# An antibody on the loops and strands of a cupin

The surface this antibody Fv covered on its target, a bacterial cupin domain protein, combined an acidic loop, a patch of aromatic rings and neighbouring charged strands. All structures were predicted, and every verdict on binding was computed from them rather than measured.

Target sequence: MHECQDGNWLDVQGLGERLPKELFETICKGSKGFRLERIVSEGQASPEGFWYEQEQAEWVMIVQGEAGLLFADADQERVMRAGDYVYIEPCRRHRVTWTSPTEKTIWLAIFFDT

Starting design: VH: EVQLVESGGGLVQPGRSLKLSCLASGSDFDRLSFKWIRQAPGKGLEWVASILGKRGKTYYADTVKGRFTISRDNARNTLYLQMTSLRSEDTALYYCAAHDISSPRGALRFWGPGTVVTVSS VL: EIVLTQSPTTMAASPGEKVTLNCLASSSIFMLTWYQQKSGASPKLWIYGDDILASGVPNRFSGSGSGTSYSLAISSMEAEDVATYYCLHGFTASGNTFGAGTKLELK

Predicted structure:
Amino acid sequence: MHECQDGNWLDVQGLGERLPKELFETICKGSKGFRLERIVSEGQASPEGFWYEQEQAEWVMIVQGEAGLLFADADQERVMRAGDYVYIEPCRRHRVTWTSPTEKTIWLAIFFDT
Amino acid sequence: EVQLVESGGGLVQPGRSLKLSCLASGSDFDRLSFKWIRQAPGKGLEWVASILGKRGKTYYADTVKGRFTISRDNARNTLYLQMTSLRSEDTALYYCAAHDISSPRGALRFWGPGTVVTVSS
Amino acid sequence: EIVLTQSPTTMAASPGEKVTLNCLASSSIFMLTWYQQKSGASPKLWIYGDDILASGVPNRFSGSGSGTSYSLAISSMEAEDVATYYCLHGFTASGNTFGAGTKLELK
Repeated sequence: MHECQDGNWLDVQGLGERLPKELFETICKGSKGFRLERIVSEGQASPEGFWYEQEQAEWVMIVQGEAGLLFADADQERVMRAGDYVYIEPCRRHRVTWTSPTEKTIWLAIFFDT
Repeated sequence: EVQLVESGGGLVQPGRSLKLSCLASGSDFDRLSFKWIRQAPGKGLEWVASILGKRGKTYYADTVKGRFTISRDNARNTLYLQMTSLRSEDTALYYCAAHDISSPRGALRFWGPGTVVTVSS
Repeated sequence: EIVLTQSPTTMAASPGEKVTLNCLASSSIFMLTWYQQKSGASPKLWIYGDDILASGVPNRFSGSGSGTSYSLAISSMEAEDVATYYCLHGFTASGNTFGAGTKLELK
């Protein structure tokens, strides 16, 4: 059974005015390792010292809101706003330095093999 | 269903070497990332080393860095742990554990039964 | 480096009692997993993503927490729940940290 959902990417009904913890939802999952995630943030960031380092490639877009993204091999964070997208190579270390504390930031993340 | 079976444990003297193997079946080996996790008698779980998917990038706990080498033979569906300069504190049950690279968030879903390493004079 | 402190070290519960096991991180962490290990057996993935039950885990188990404080709860203790439970922070390929475990016994 494929786990792919129809819906509205911008739907935050039921999350309340303040989101205390990031929401991660798998929206679609393919048999060959493809995964589509919806992520909702509101002020959460990667904990101090934490770096993502994942085996799959990632393509990620901010659909709504804003965030900072820092690669370990870069000197400066990249500020991302609605419509911005980034390709993250397999195993490239990165962290989310901040997300907007005053609005919900909605991410679209695609994970796949290369 | 993924199955993992470790082998190669035994009794060795301090300072000697031992190579552990973990044979994987029931899944595409290239899609698995592995960790060696050990458990000393009566103690908790301790991470030893990791090797990521097909690309094979490796990571080690400070307590074993420079002495242990994790590797994989993708053609033989086998994970290895080469241990050198063994110490009495390396005595433990060694588990092979894995996750599918598409599984999110660090969940070690598959575990072998472990192989016992005893380092004693 | 993140240290996970599990409490209590040992706990006993009668059948039907509510059980809560705690895992405290030395600083804020991203997503916690729990493993169940029965005597003589390999660990099994029990809870991941802070609060998602692994396949086959009874619904009487739950996970909760955020930041530095996380819990595993059993709404009604059963004899088959006797085991040691470990929390893990290890989303990255390195820096994997297990708690020391909580041994849950039947009273």

The prefixes H: and L: mark the binder's heavy and light chains, numbered sequentially rather than by an antibody scheme. Residues without a prefix belong to the target. Each variant was built on the running best, initially the starting design.

## The charged edges and the aromatic patch

Versus the running best, H:Arg31Leu + H:Ile101Leu + L:Asp50Ser was probably a far weaker binder. H:Arg31 had formed a salt bridge with Asp113 and L:Asp50 with Lys21, while H:Ile101 lay against Glu55 and Gln56. The variant could not be placed reliably, perhaps because neutral side chains cannot preserve those charge pairs.

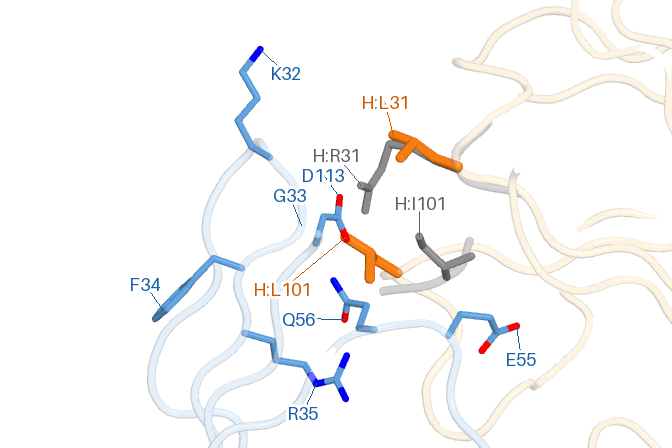
H:Ile101Leu and H:Arg31Leu near Glu55, Gln56 and Asp113, laid onto the earlier pose, with old side chains gray, new ones orange and target residues blue. The close-ups each come from a single predicted structure, whose polar contacts are dashed; some don't hold up in repeat predictions, and the text doesn't count them.

My guess was that H:Arg55Lys + H:Pro104Val + L:Phe30Asn weakened binding greatly. H:Arg55 had reached Pro90 and Thr114, H:Pro104 had rested on Arg35, and L:Phe30 had nestled among Phe24, Pro47, Phe50 and Tyr52. No convincing pose emerged. A small, polar asparagine seemed a poor substitute in that greasy patch.

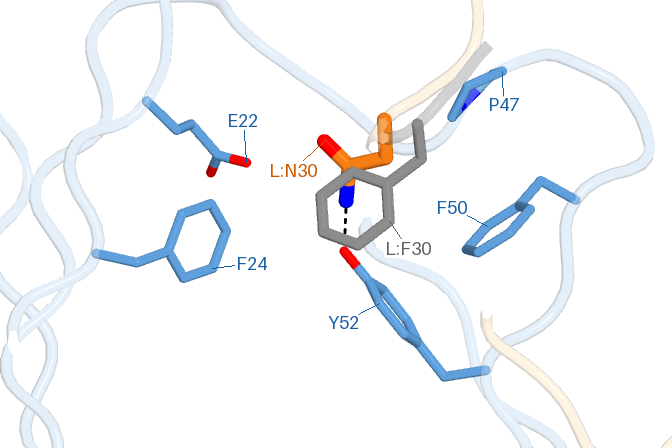
L:Phe30Asn beside Phe24, Pro47, Phe50 and Tyr52.

The L:Asp51Glu + L:Phe91Leu + L:Thr92Lys variant was thought to be less able to bind the target. The longer glutamate lost the salt bridge to Lys21, leucine kept Phe50 but let go of Tyr52, and lysine left Phe50 to graze Gly49. Thinner coverage of the aromatic patch may have contributed.

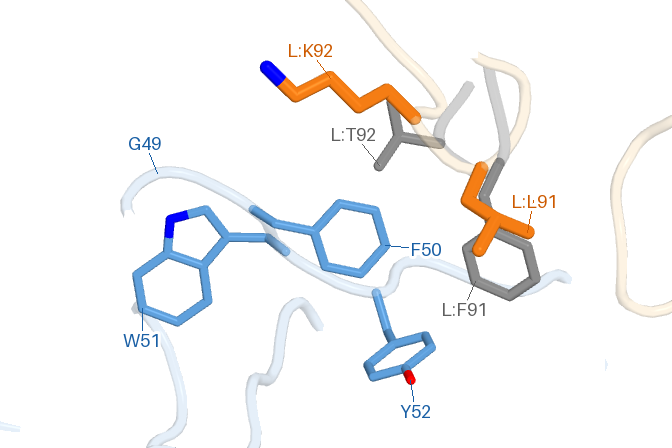
L:Phe91Leu and L:Thr92Lys near Gly49, Phe50 and Tyr52.

## Along the acidic loop

Against the running best, H:Ser33Pro + L:Ser28Asp + L:Thr92Tyr was probably the stronger binder. Proline gave up a hydrogen bond to Glu55, and L:Asp28 only brushed Pro47, as serine had. L:Tyr92 traded threonine's contact with Phe50 for packing against Gln54, and H:Arg31 settled closer against Lys32 and Asp113. The credit could not be divided, and all three mutations were carried forward.

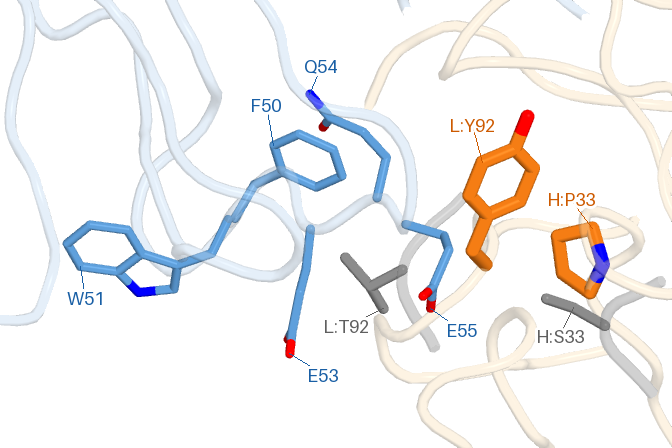
L:Thr92Tyr and H:Ser33Pro near Phe50, Gln54 and Glu55.

I expected that H:Leu52Phe + H:Lys54Arg + L:Tyr92His weakened binding. Phenylalanine shifted from Glu53 to Gln54, Glu55 and Cys91. Arginine, replacing a barely engaged lysine, gained a backbone hydrogen bond to Glu55 and a salt bridge to Asp113. Histidine spread along Tyr52, Glu53 and Gln54. These gains did not explain the result, although H:Arg55 lost a salt bridge with Glu55 and H:Arg105 sat near the like-charged Arg35.

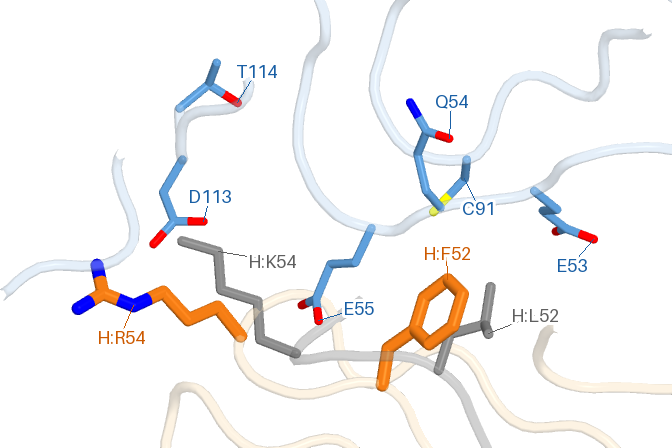
H:Leu52Phe and H:Lys54Arg near Glu53, Glu55, Cys91 and Asp113.

The H:Leu52Ser + H:Pro104Asp + L:Phe30Val mutations were thought to leave the binder far less able to bind. The original residues had packed against Glu53, against Gln54 and Phe111, and against Pro47 and Phe50, respectively. Each replacement removed nonpolar surface, which may be why the model found no dependable arrangement.

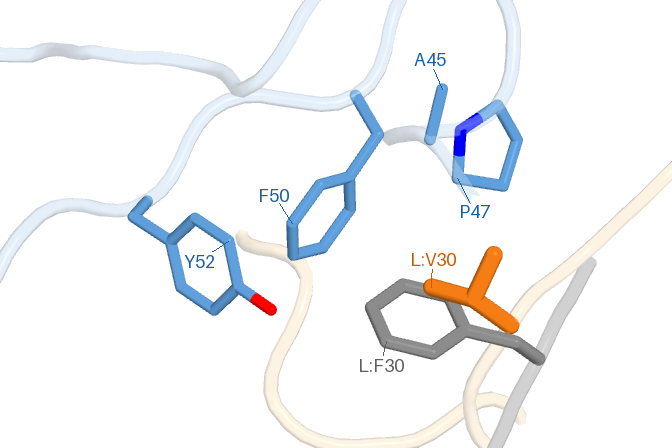
L:Phe30Val near Pro47, Phe50 and Tyr52, laid onto the earlier pose.

Compared with the running best, H:Lys54His + H:Arg55Gly + L:Ile29Tyr was probably much the weaker binder, and its placement was uncertain. H:Lys54 and L:Ile29 had only skimmed the target. H:Arg55 had paired with Glu55, leaned on Pro90 and hydrogen-bonded to Thr114, making the loss of its side chain the leading suspect.

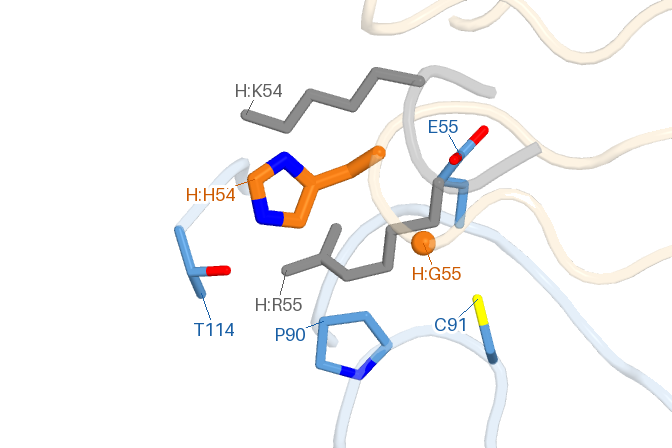
H:Arg55Gly and H:Lys54His beside Glu55, Pro90 and Thr114.

## Between the acidic loop and the strands

My guess was that H:Lys57Arg + H:Tyr59Lys + H:Arg105Phe sharply weakened binding. H:Lys57 and H:Tyr59 had held Glu53 by a salt bridge and a hydrogen bond, while H:Arg105 had paired with Glu37 and lain against Phe24 and Tyr52. Without a trustworthy pose, the cause remained open.

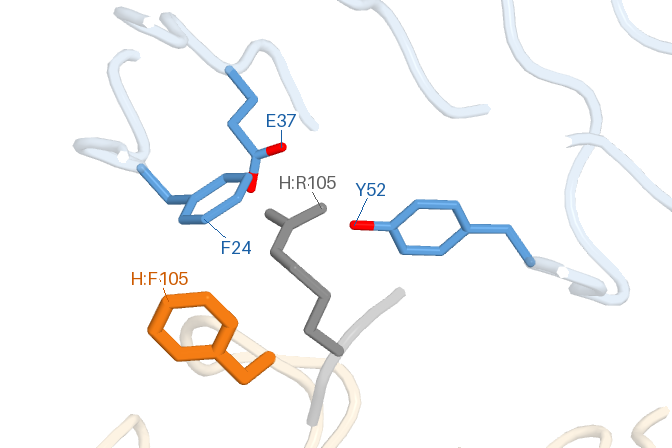
H:Arg105Phe near Phe24, Glu37 and Tyr52, laid onto the earlier pose.

The H:Leu52Phe + H:Lys54Arg + H:Arg105Tyr variant was thought to be better able to bind the target. Phenylalanine extended its reach from Glu53 to Gln54, Glu55 and Cys91, and arginine made a backbone hydrogen bond to Glu55. Tyrosine surrendered the Glu37 salt bridge and the Tyr52 contact but stayed on Phe24, joined there by H:Pro104 and L:Met31. This became the running best. The first two mutations had earlier lost ground alongside L:Tyr92His, so the difference lay in keeping L:Tyr92, adding H:Tyr105, or both.

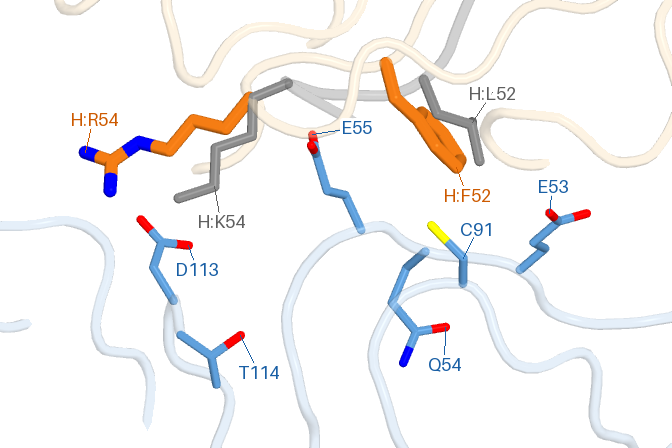
H:Leu52Phe and H:Lys54Arg beside Glu53, Gln54, Glu55 and Cys91.

## The light-chain loops and their heavy-chain neighbours

Versus the running best, L:Phe30Tyr + L:Tyr92His + L:Ala93Ser was probably a much weaker binder. L:Tyr30 retained the packing on Pro47, Phe50 and Tyr52 and even added hydrogen bonds to Glu22 and Tyr52. L:Ser93 stayed at the fringe of Glu53. However, L:His92 lost hold of Gln54, as did H:Phe52, so the extra hydrogen bonds may not have repaid the looser packing.

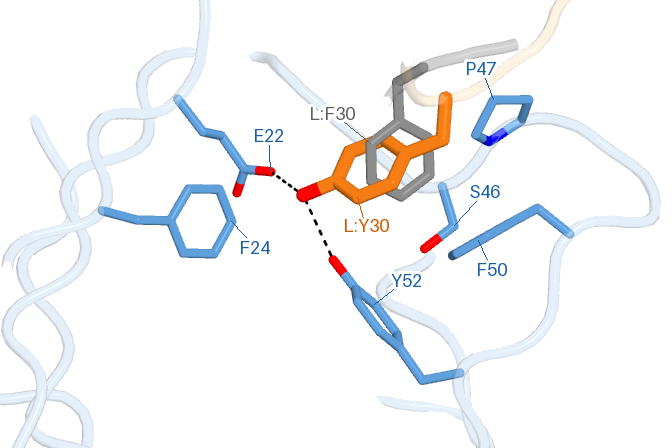
L:Phe30Tyr among Glu22, Pro47, Phe50 and Tyr52.

I expected that H:Arg55Tyr + H:Ser102Gly + L:Tyr92His weakened binding severely. H:Ser102 had been only marginally involved, near Lys29 and Arg35, but H:Arg55 had engaged Glu55, Pro90 and Thr114, and L:Tyr92 had covered Gln54. The complex could not be modelled with confidence. An uncharged ring plausibly suited the acidic surroundings less well than arginine.

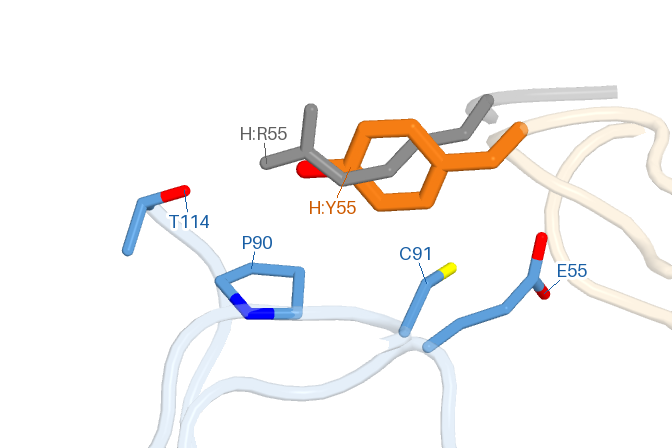
H:Arg55Tyr near Glu55, Pro90 and Thr114.

## Around Arg35, Glu37 and Glu55

The H:Ser102Ile + H:Ser103Thr + L:Asp50Ser variant was thought to be far less able to bind, and again no reliable pose appeared. Both serines had sat lightly beside Arg35, where branched side chains might crowd the loop. Alternatively, removing the charge pair between L:Asp50 and Lys21 may have hurt.

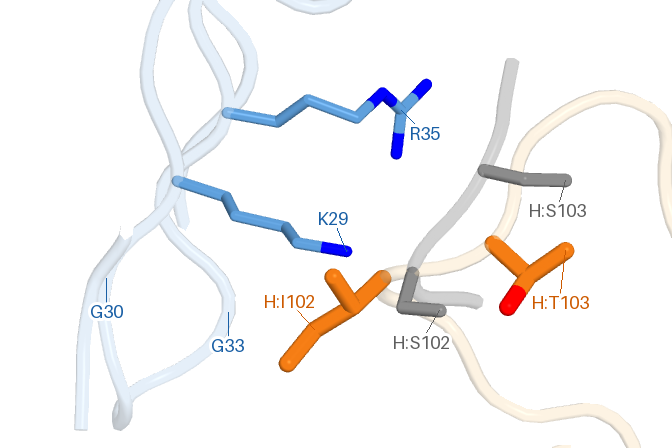
H:Ser102Ile and H:Ser103Thr near Lys29, Gly33 and Arg35.

Against the running best, H:Gly53Arg + H:Arg55Asn + H:Tyr105Phe was probably the far weaker binder. H:Arg53 kept glycine's backbone hydrogen bond to Glu55, and H:Phe105 stayed on Phe24. The short H:Asn55 abandoned Glu55, Pro90 and Thr114 and merely brushed Cys91. H:Arg54 took over the Pro90 and Thr114 contacts, apparently without making up the loss.

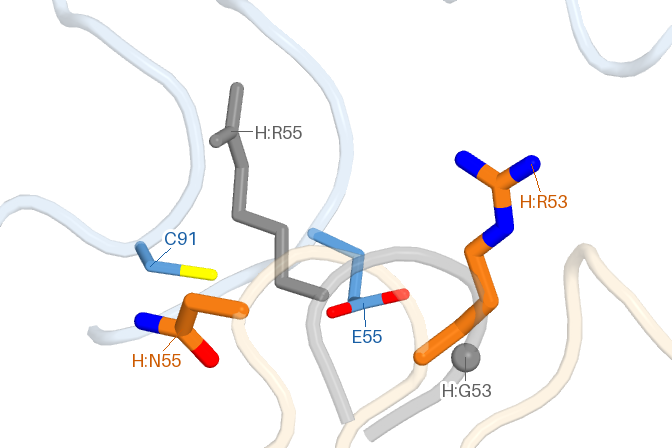
H:Arg55Asn and H:Gly53Arg beside Glu55 and Cys91, with the old binder laid onto the new pose.

My guess was that H:Phe52Leu + H:Tyr59Val + H:Pro104Ser strengthened binding. The restored leucine touched only Glu53, and valine gave up tyrosine's hydrogen bond and packing there. Serine, though, stayed against Phe24 and replaced proline's simple contact with Glu37 by backbone and side-chain hydrogen bonds. Unlike proline, it can donate these to a carboxylate, a plausible but unisolated advantage. H:Arg55 regained its salt bridge with Glu55, while L:Asp50 lost its own with Lys21. All three mutations were kept.

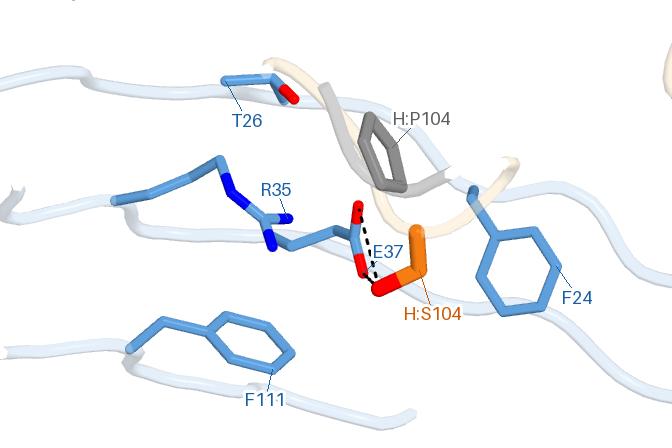
H:Pro104Ser beside Phe24 and Glu37.

## The whole interface

That variant was the overall best, with a confidently modelled interface and far better predicted binding than the start. It carried H:Ser33Pro + H:Lys54Arg + H:Tyr59Val + H:Pro104Ser + H:Arg105Tyr + L:Ser28Asp + L:Thr92Tyr.

Final design: VH: EVQLVESGGGLVQPGRSLKLSCLASGSDFDRLPFKWIRQAPGKGLEWVASILGRRGKTVYADTVKGRFTISRDNARNTLYLQMTSLRSEDTALYYCAAHDISSSYGALRFWGPGTVVTVSS VL: EIVLTQSPTTMAASPGEKVTLNCLASSDIFMLTWYQQKSGASPKLWIYGDDILASGVPNRFSGSGSGTSYSLAISSMEAEDVATYYCLHGFYASGNTFGAGTKLELK

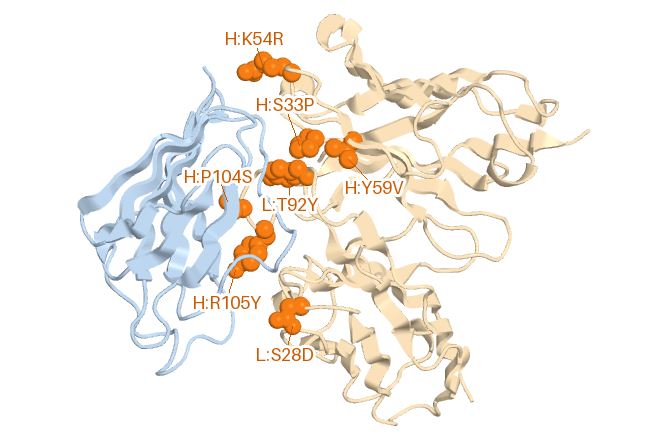
The final complex, with the target pale blue, the binder pale orange and side chains that differ from the start as orange spheres.

Since mutations always came in groups, each positional preference remained an inference. The predictions favored long, positive side chains facing the acidic residues: H:Arg31 and H:Arg54 at Asp113, H:Lys57 at Glu53, and especially H:Arg55 at Glu55. They favored aromatic rings on the exposed patch, with L:Phe30 and L:Phe91 over Phe50 and Tyr52, L:Tyr92 on Gln54 and H:Tyr105 on Phe24. Along the strands they favored small polar residues, H:Ser102 by Thr26 and H:Ser104 at Glu37, and beside Lys21 they favored L:Asp50 and L:Asp51.

The changes to avoid, judging by the variants predicted to bind less well, were replacing H:Arg55 or L:Phe30 even with close relatives, putting histidine in place of L:Tyr92, and removing the negative charge of L:Asp50.